This site on the target is mostly greasy helix. Leucines, methionines and aromatics (L10, L11, W42, L43, M44, F51, F61, L65) sit close together, with polar or charged groups such as E3, S56, Q58 and R68 among them. A binder has to cover the greasy part and still give the polar groups suitable partners. The target is the Hel308-like domain of an ATP-dependent DNA helicase from Methanosarcinales, and the binder is a 63-residue minibinder with three helices. All structures and binding outcomes described here are computed predictions, not experimental measurements.

Target sequence: MSEVKTAVLLLEWISESKEDNITSRFNIGPGDIRAQADTAQWLMHSTARIFAYLGSEQAGFAQELVERISYGAAKELLPIIKIKGIGRVRARKLYNAGYKDIEAIRMAEFKALADIIGPKIAANTLRQLGIDIDEKSSDFTENIKAQQNLEDF

Starting binder: MARKSPEELAEEVEEDYRELFPGYGRRSQVILAAIFRSENEEALREYLRAVREAAEERRARRR

Predicted starting complex, target first:
Amino acid sequence: MSEVKTAVLLLEWISESKEDNITSRFNIGPGDIRAQADTAQWLMHSTARIFAYLGSEQAGFAQELVERISYGAAKELLPIIKIKGIGRVRARKLYNAGYKDIEAIRMAEFKALADIIGPKIAANTLRQLGIDIDEKSSDFTENIKAQQNLEDF
Amino acid sequence: MARKSPEELAEEVEEDYRELFPGYGRRSQVILAAIFRSENEEALREYLRAVREAAEERRARRR
Repeated sequence: MSEVKTAVLLLEWISESKEDNITSRFNIGPGDIRAQADTAQWLMHSTARIFAYLGSEQAGFAQELVERISYGAAKELLPIIKIKGIGRVRARKLYNAGYKDIEAIRMAEFKALADIIGPKIAANTLRQLGIDIDEKSSDFTENIKAQQNLEDF
Repeated sequence: MARKSPEELAEEVEEDYRELFPGYGRRSQVILAAIFRSENEEALREYLRAVREAAEERRARRR
């Protein structure tokens, strides 16, 4: 794959194009996206270190690109995509629902998060943020049971 | 006229980049230049300057 073509692939990746669209357009597998991203992330990290050493104002921008390449995401997702278990798809769903930073997620109701990303991921997310959640005893579990009873009619 | 391509820009800093990061070559430069141009043209200009300046400093230390 040509160097320019690789750059276009990576630009689509960090602009949140779906993996299936990238693999189809560039005739590659999902593992190939990760391989190109890992190489580019290392190169960009090296550039960020040069910028920092020279006191360049662009050091922060380069470091931002390192993160965007790592996660395959737009800049606005970076505050929340660092949560373990929150990938580029889940981060975009949370952001579009109004959960644009860690504090917004920390203040969210468990049920609201669980409706977006599932109860297991939502519980794990809140636990990472210092909120003690037992998903087996959550309101979501009781709400699911109530919903199932209604559907039986 | 048309601005320099990512390939042309990579050639301008290739020797300097190799001074800083042996084992990384023209392919690496073209990829970085293309990404910077697309995302932030000011960062592209700063990248080219920074690589040259850092390489010159490293060469000066070896003398």

The starting binder is the first baseline. Each variant is compared with the baseline of the moment and replaces it only if it is superior.

The first variant is L20I+N40K+Y47H. In the baseline, the binder's L20 (helix 1) just grazes the target's I50, N40 (loop) hydrogen-bonds to Q58 and lies against F61, and Y47 (helix 3) sits on T47 and F51. The variant is inferior by the score, so the baseline stays. The model doesn't settle on a pose, so there are no new contacts to read. One plausible factor is that histidine is more polar than tyrosine and suits F51 less well, but three substitutions came together.

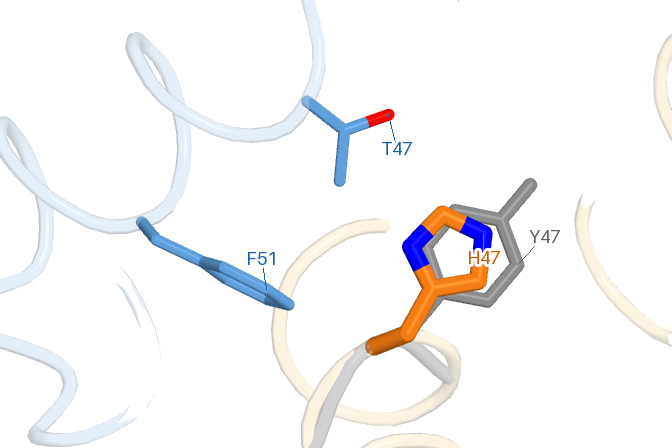
Close-up of Y47H, with the old side chain in gray, the new one in orange and the target's T47 and F51 in blue. Each close-up shows one of several predicted models, with close polar atoms joined by dashes; the discussion ignores those that don't recur across predictions.

Next comes E11A+Y47F. E11, on helix 1, has no steady contact with the target, while Y47 covers the target's T47 and F51. This pair is predicted to be advantageous and becomes the new baseline. F47 keeps both contacts, and A11 still touches nothing. Losing a hydroxyl beside a greasy neighbor probably helps, though E11A could contribute too.

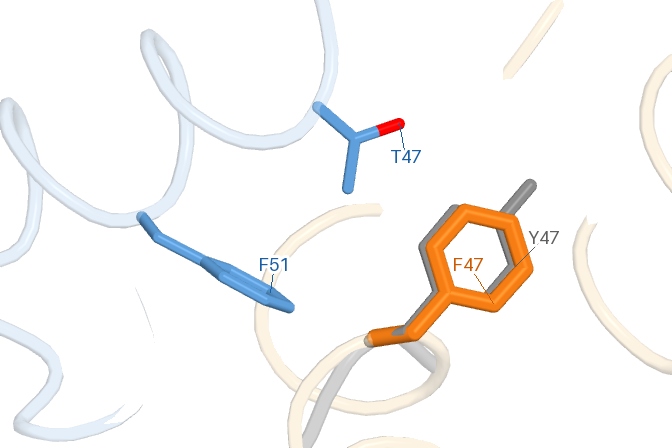
Close-up of Y47F, with the target's T47 and F51 drawn.

The third variant is F36E+E42N+E57Y. F36, on helix 2, touches the target's M44, T47, F51, F61 and L65. On helix 3, E42 only brushes Q58, and E57 hydrogen-bonds to Y53. Predicted affinity falls sharply, and the baseline is kept. No reliable pose comes back. The likeliest problem is F36E, which would put a negative charge among greasy side chains.

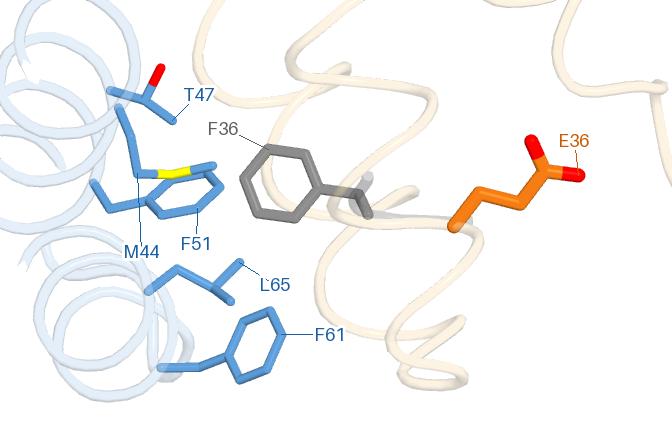
Close-up of F36E, with the target's M44, T47, F51, F61 and L65 drawn.

R27K+R61I changes two arginines. R27, on helix 2, hydrogen-bonds to the target's T6 and to the backbone of M1, and also lies against E3. R61, near the end of helix 3, hydrogen-bonds to Y53. The pair is predicted to be tolerated, with the score essentially level, so the baseline doesn't move. K27 keeps only the E3 contact and I61 has no steady one. The lost hydrogen bonds apparently cost little here, perhaps because lysine keeps the positive charge near E3.

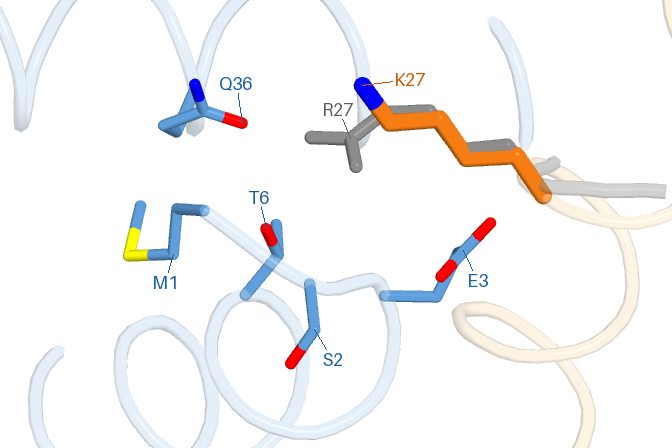
Close-up of R27K, with the target's M1, S2, E3, T6 and Q36 drawn.

In L20V+S38R, the old L20 grazes the target's I50, and S38, on helix 2, rests on L11. By the score this variant is inferior, and the baseline holds. Yet V20 now packs against I50 and R38 still meets L11, so the contacts don't explain the loss. A charged arginine beside a leucine is one possible reason.

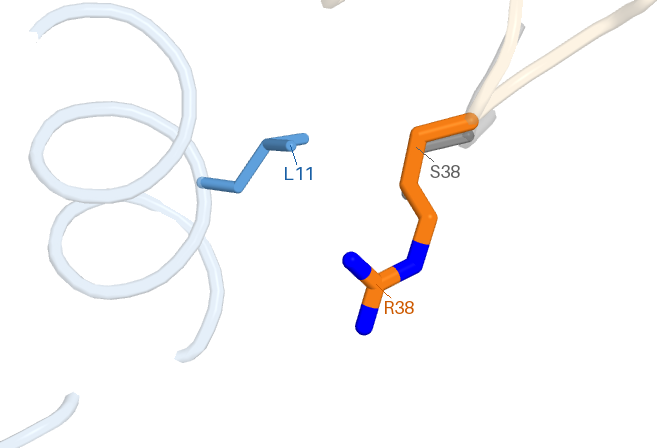
Close-up of S38R, with the target's L11 drawn.

The next variant, Y24R+I35T+F47I, touches three separate patches. Y24 (loop) covers the target's W42 and L43, I35 (helix 2) meets L10, and F47 covers T47 and F51. The combination is predicted to be badly damaging and is dropped. The model gives no trustworthy placement for it. All three substitutions remove either an aromatic ring or greasy surface from a greasy site, which may be the common thread, but their shares can't be separated.

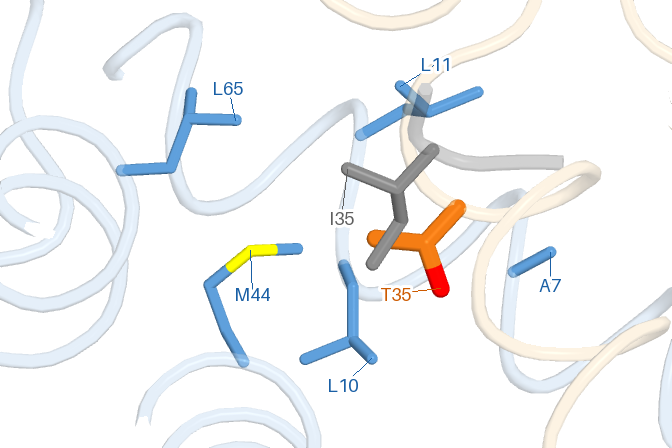
Close-up of I35T, with the target's A7, L10, L11, M44 and L65 drawn.

N40R+F47E puts a charge at each of two contact positions. N40 hydrogen-bonds to the target's Q58 and touches F61; F47 sits on T47 and F51. The model expects binding to diminish by a wide margin, and the baseline survives. Again the pose is uncertain. A glutamate facing F51 is a poor match for a greasy aromatic, which probably accounts for part of the drop.

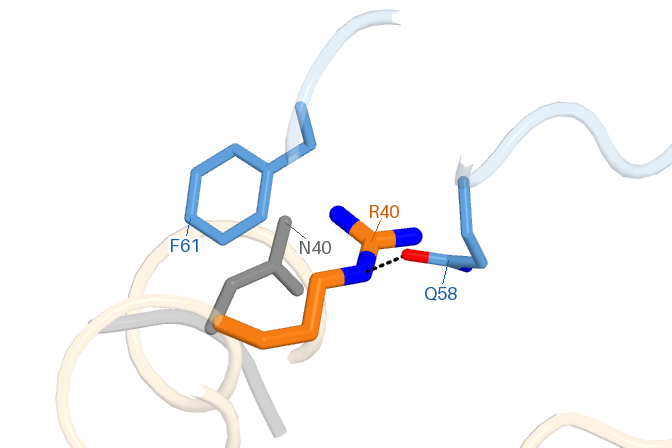
Close-up of N40R, with the target's Q58 and F61 drawn.

Y24H+L32M+E57V starts from Y24 on the target's W42 and L43, L32 (helix 2) on L43 and M44, and E57 hydrogen-bonded to Y53. The trio is predicted to boost binding and becomes the baseline. H24 and M32 keep the old contacts, V57 barely reaches Y53, and the unchanged F21 now also touches W42. Histidine is still aromatic and methionine still greasy, so the character of the surface is largely kept, though that doesn't show which substitution brings the gain.

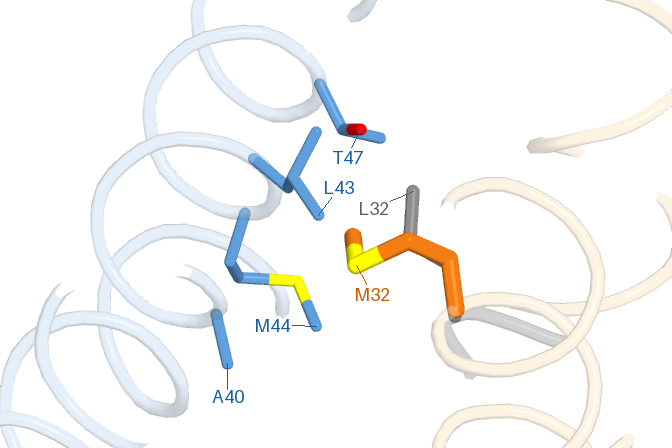
Close-up of L32M, with the target's A40, L43, M44 and T47 drawn.

R3G+A55G involves two residues that don't steadily touch the target: R3 in the loop before helix 1, and A55 within helix 3. It is far inferior by the score, and the baseline stands. Neither glycine makes a contact, so the interface offers no explanation. Glycine tends to loosen helices, so A55G may weaken the helix that carries F47, but that is a guess about the fold.

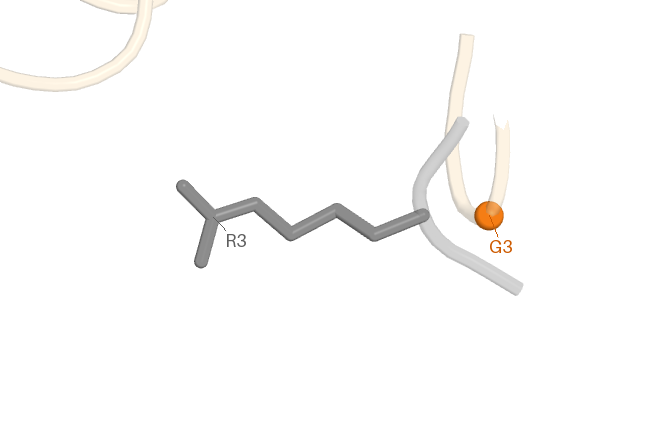
Close-up of R3G, where no target residue is close enough to be drawn.

With F21L+I31T+E39R, the old contacts are F21 (loop) on the target's W42, S46 and I50, I31 (helix 2) on E3 and T6, and E39 (helix 2) on L11 and F61 with a salt bridge to R68. Predicted affinity drops steeply and the baseline remains. There is no dependable pose. E39R is the easiest to fault, since it swaps an attractive charge pair for two positive charges, but the other two may also hurt.

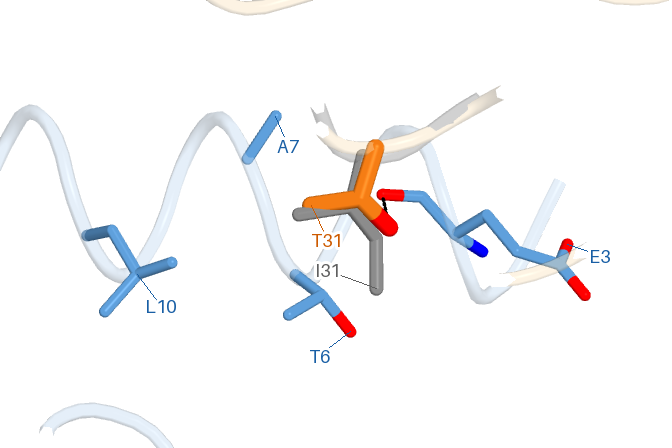
Close-up of I31T, with the target's E3, T6, A7 and L10 drawn.

S5T+Q29A is another pair away from the contacts: S5 lies in the loop before helix 1 and Q29 on helix 2, neither steadily touching the target. It is far superior by the score and becomes the new baseline. T5 and A29 don't touch the target either, so contacts can't explain the gain. Alanine favors helix, so a steadier helix 2 is possible.

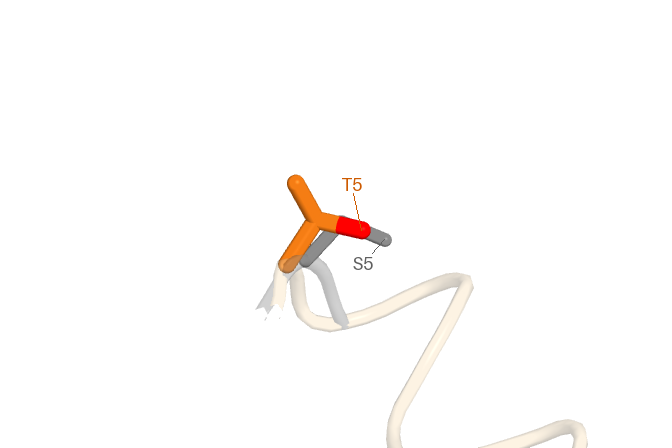
Close-up of S5T, where no target residue is close enough to be drawn.

M32Y+F47I changes two greasy contacts. M32 lies on the target's L43 and M44, and F47 on T47 and F51. This variant is predicted to be severely damaging, leaving the baseline in place. The model isn't confident of where anything sits. Isoleucine lacks the ring that F47 offers to F51, which may matter, while tyrosine brings bulk and a hydroxyl to position 32.

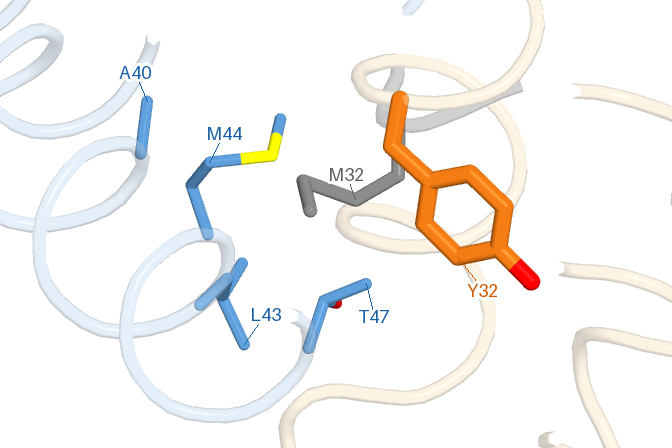
Close-up of M32Y, with the target's A40, L43, M44 and T47 drawn.

F21K+F36M+F47L replaces three phenylalanines. F21 covers the target's W42, L43, S46 and I50, F36 covers M44, T47, F51, F61 and L65, and F47 covers T47 and F51. Predicted affinity falls a long way, so the baseline is unchanged. This time there is a pose to read. K21 sits near the target's R49, a like charge; M36 loses F61 and L65; L47 keeps its contacts and adds I50. Elsewhere, I35 gains L11, but E46, A50 and E53 lose contacts with Q58, F51 and L54 respectively. Charge repulsion and lost aromatic surface both fit the result.

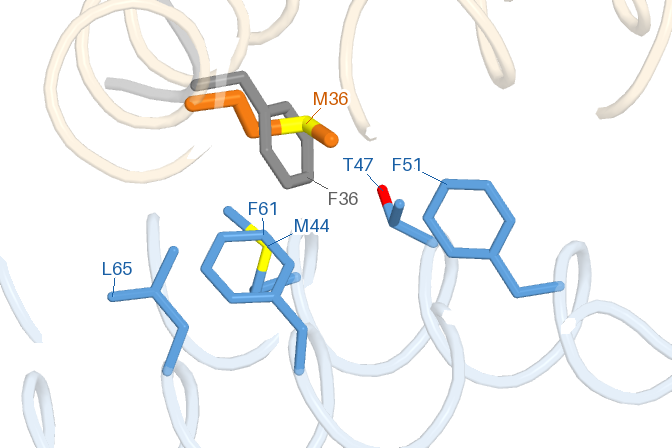
Close-up of F36M, with the target's M44, T47, F51, F61 and L65 drawn.

In Y17W+E56R, Y17 (helix 1) only grazes the target's L43, and E56 (helix 3) has no steady contact. The score hardly shifts, and the baseline is retained. W17 now packs on L43, R27 forms a salt bridge with E3, and A54 reaches I50, while R56 touches nothing. These extra contacts bring no clear predicted gain, and nothing in the pose says why.

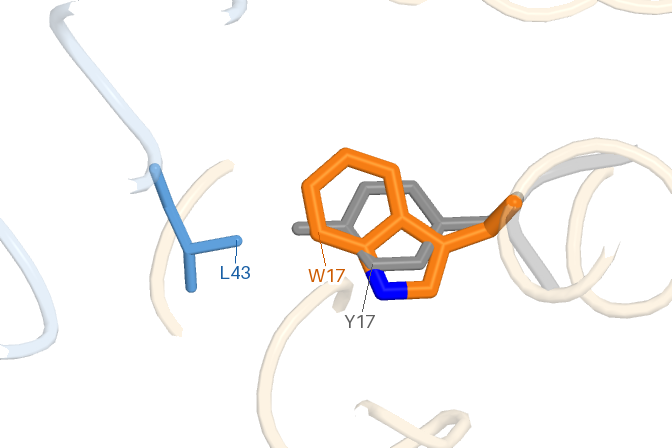
Close-up of Y17W, with the target's L43 drawn.

F21Q+S28T+F36A acts on F21, which covers the target's W42, L43, S46 and I50, on S28 (helix 2), which skims L43, and on F36 with its five contacts at M44, T47, F51, F61 and L65. It is heavily inferior by the score, and the baseline holds. The pose isn't reliable. Cutting F36 back to alanine leaves little side chain to cover that greasy cluster, a probable contributor.

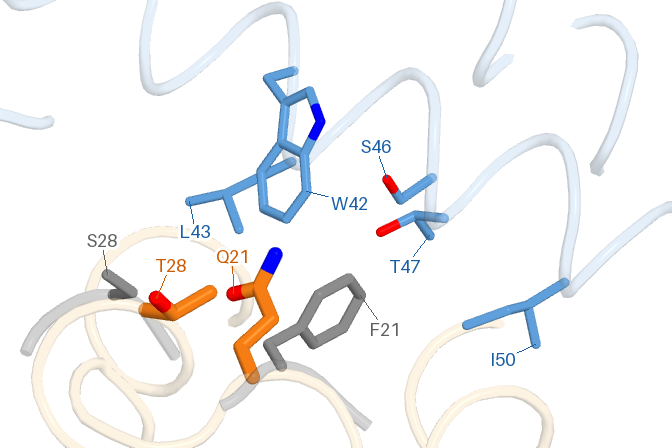
Close-up of F21Q and S28T, the variant laid onto the earlier design's pose, with the target's W42, L43, S46, T47 and I50 drawn.

F21S+N40F pairs a loss of greasy surface with a gain. F21 has the same four contacts as before, and N40 hydrogen-bonds to the target's Q58 while touching F61. Binding is predicted to diminish greatly, so this one isn't carried forward. With no confident placement, the two effects can't be separated. Phenylalanine can't replace asparagine's hydrogen bond to Q58, which may be part of it.

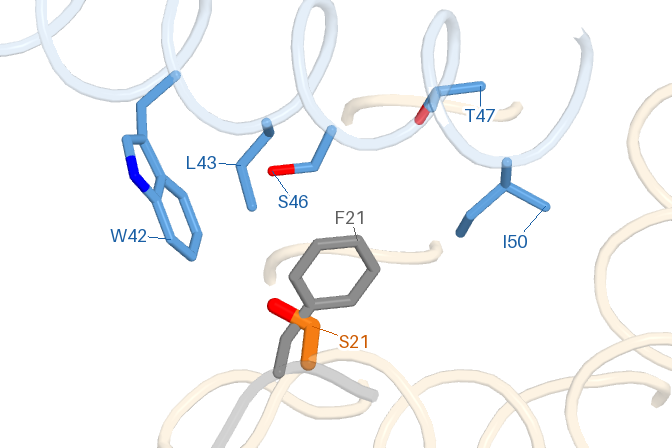
Close-up of F21S, with the target's W42, L43, S46, T47 and I50 drawn.

R3G+F21S+V57R combines a non-contacting loop residue (R3), the F21 that covers the target's W42, L43, S46 and I50, and a V57 that barely meets Y53. Predicted affinity rises, and this becomes the baseline. S21 only skims W42, but R57 packs on Y53 and L54, L20 on I50 and S28 on L43, while H24 hydrogen-bonds to S46. In exchange, H24 loses L43, F36 loses F51 and N40 loses its bond to Q58. The longer arginine's added contacts may help offset what F21 gave up.

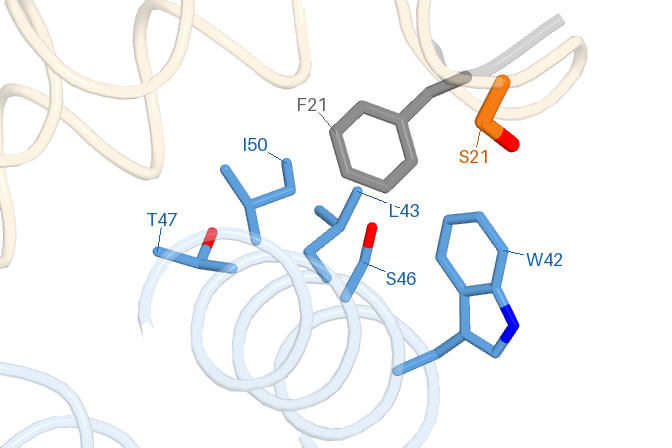
Close-up of F21S, with the target's W42, L43, S46, T47 and I50 drawn.

R27K+E46K+F47L begins with R27 on the target's E3 and hydrogen-bonded to T6, E46 (helix 3) on F51, S56 and Q58 with a hydrogen bond to S56, and F47 on T47 and F51. The variant is predicted to be strongly damaging, and the baseline stays. K27 keeps only E3. K46 gains a salt bridge with the target's E57 but loses F51 and S56, and L47 keeps only F51. Small gains by E7, Y17 and H24 don't rescue it. The new charge pair seems not to repay the lost contacts.

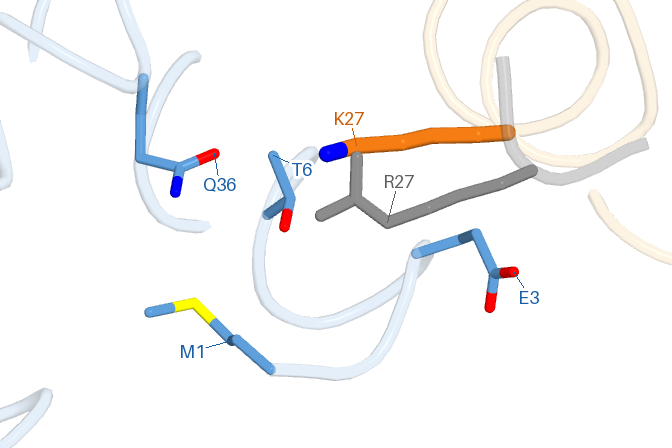
Close-up of R27K, with the target's M1, E3, T6 and Q36 drawn.

The best design overall is therefore the R3G+F21S+V57R variant, which also carries E11A, Y47F, Y24H, L32M, S5T and Q29A. It is far superior to the starting binder by the score, and its predicted interface is confident.

Final binder: MAGKTPEELAAEVEEDYRELSPGHGRRSAVIMAAIFRSENEEALREFLRAVREAAERRRARRR

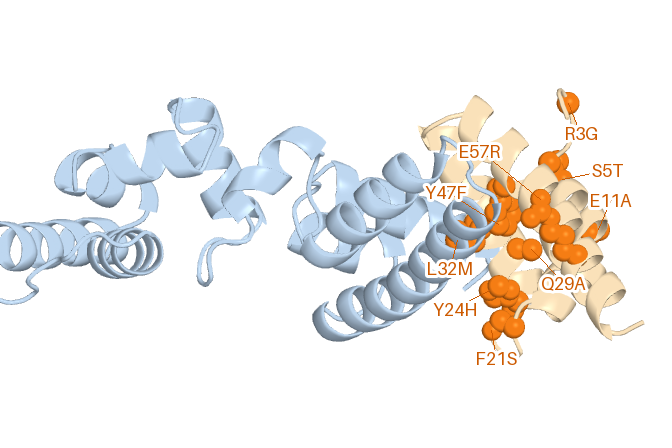
The whole final complex, with the target in pale blue, the binder in pale orange and the side chains that differ from the start as orange spheres.

So what does this target want? The predictions favor greasy side chains on helix 2 and the facing part of helix 3. Position 36 wants phenylalanine against M44, T47, F61 and L65; glutamate, methionine and alanine all appear in heavily losing variants. Position 47 also favors phenylalanine, against T47 and F51; histidine, isoleucine, leucine and glutamate all sit in losing company. I31 and I35 are best left greasy, and methionine works at 32. None of these losses was isolated, so they are strong hints rather than proof.

Polar groups need matching. Keep E39 for R68, E46 for S56 and a positive charge at 27 near E3, where lysine is level in one variant but part of a large loss in another. Asparagine at 40 is the safe choice, since lysine, arginine and phenylalanine all come with losses. At 57, arginine reaching Y53 and L54 looks good.

Position 21 is a caution: serine appears in both a large loss and a gain, so its effect depends on what accompanies it. Position 24 accepts histidine, while arginine there belongs to a losing trio. Above all, avoid putting charge against the greasy cluster, and don't judge by contacts alone: S5T+Q29A gives a large predicted gain without touching the target.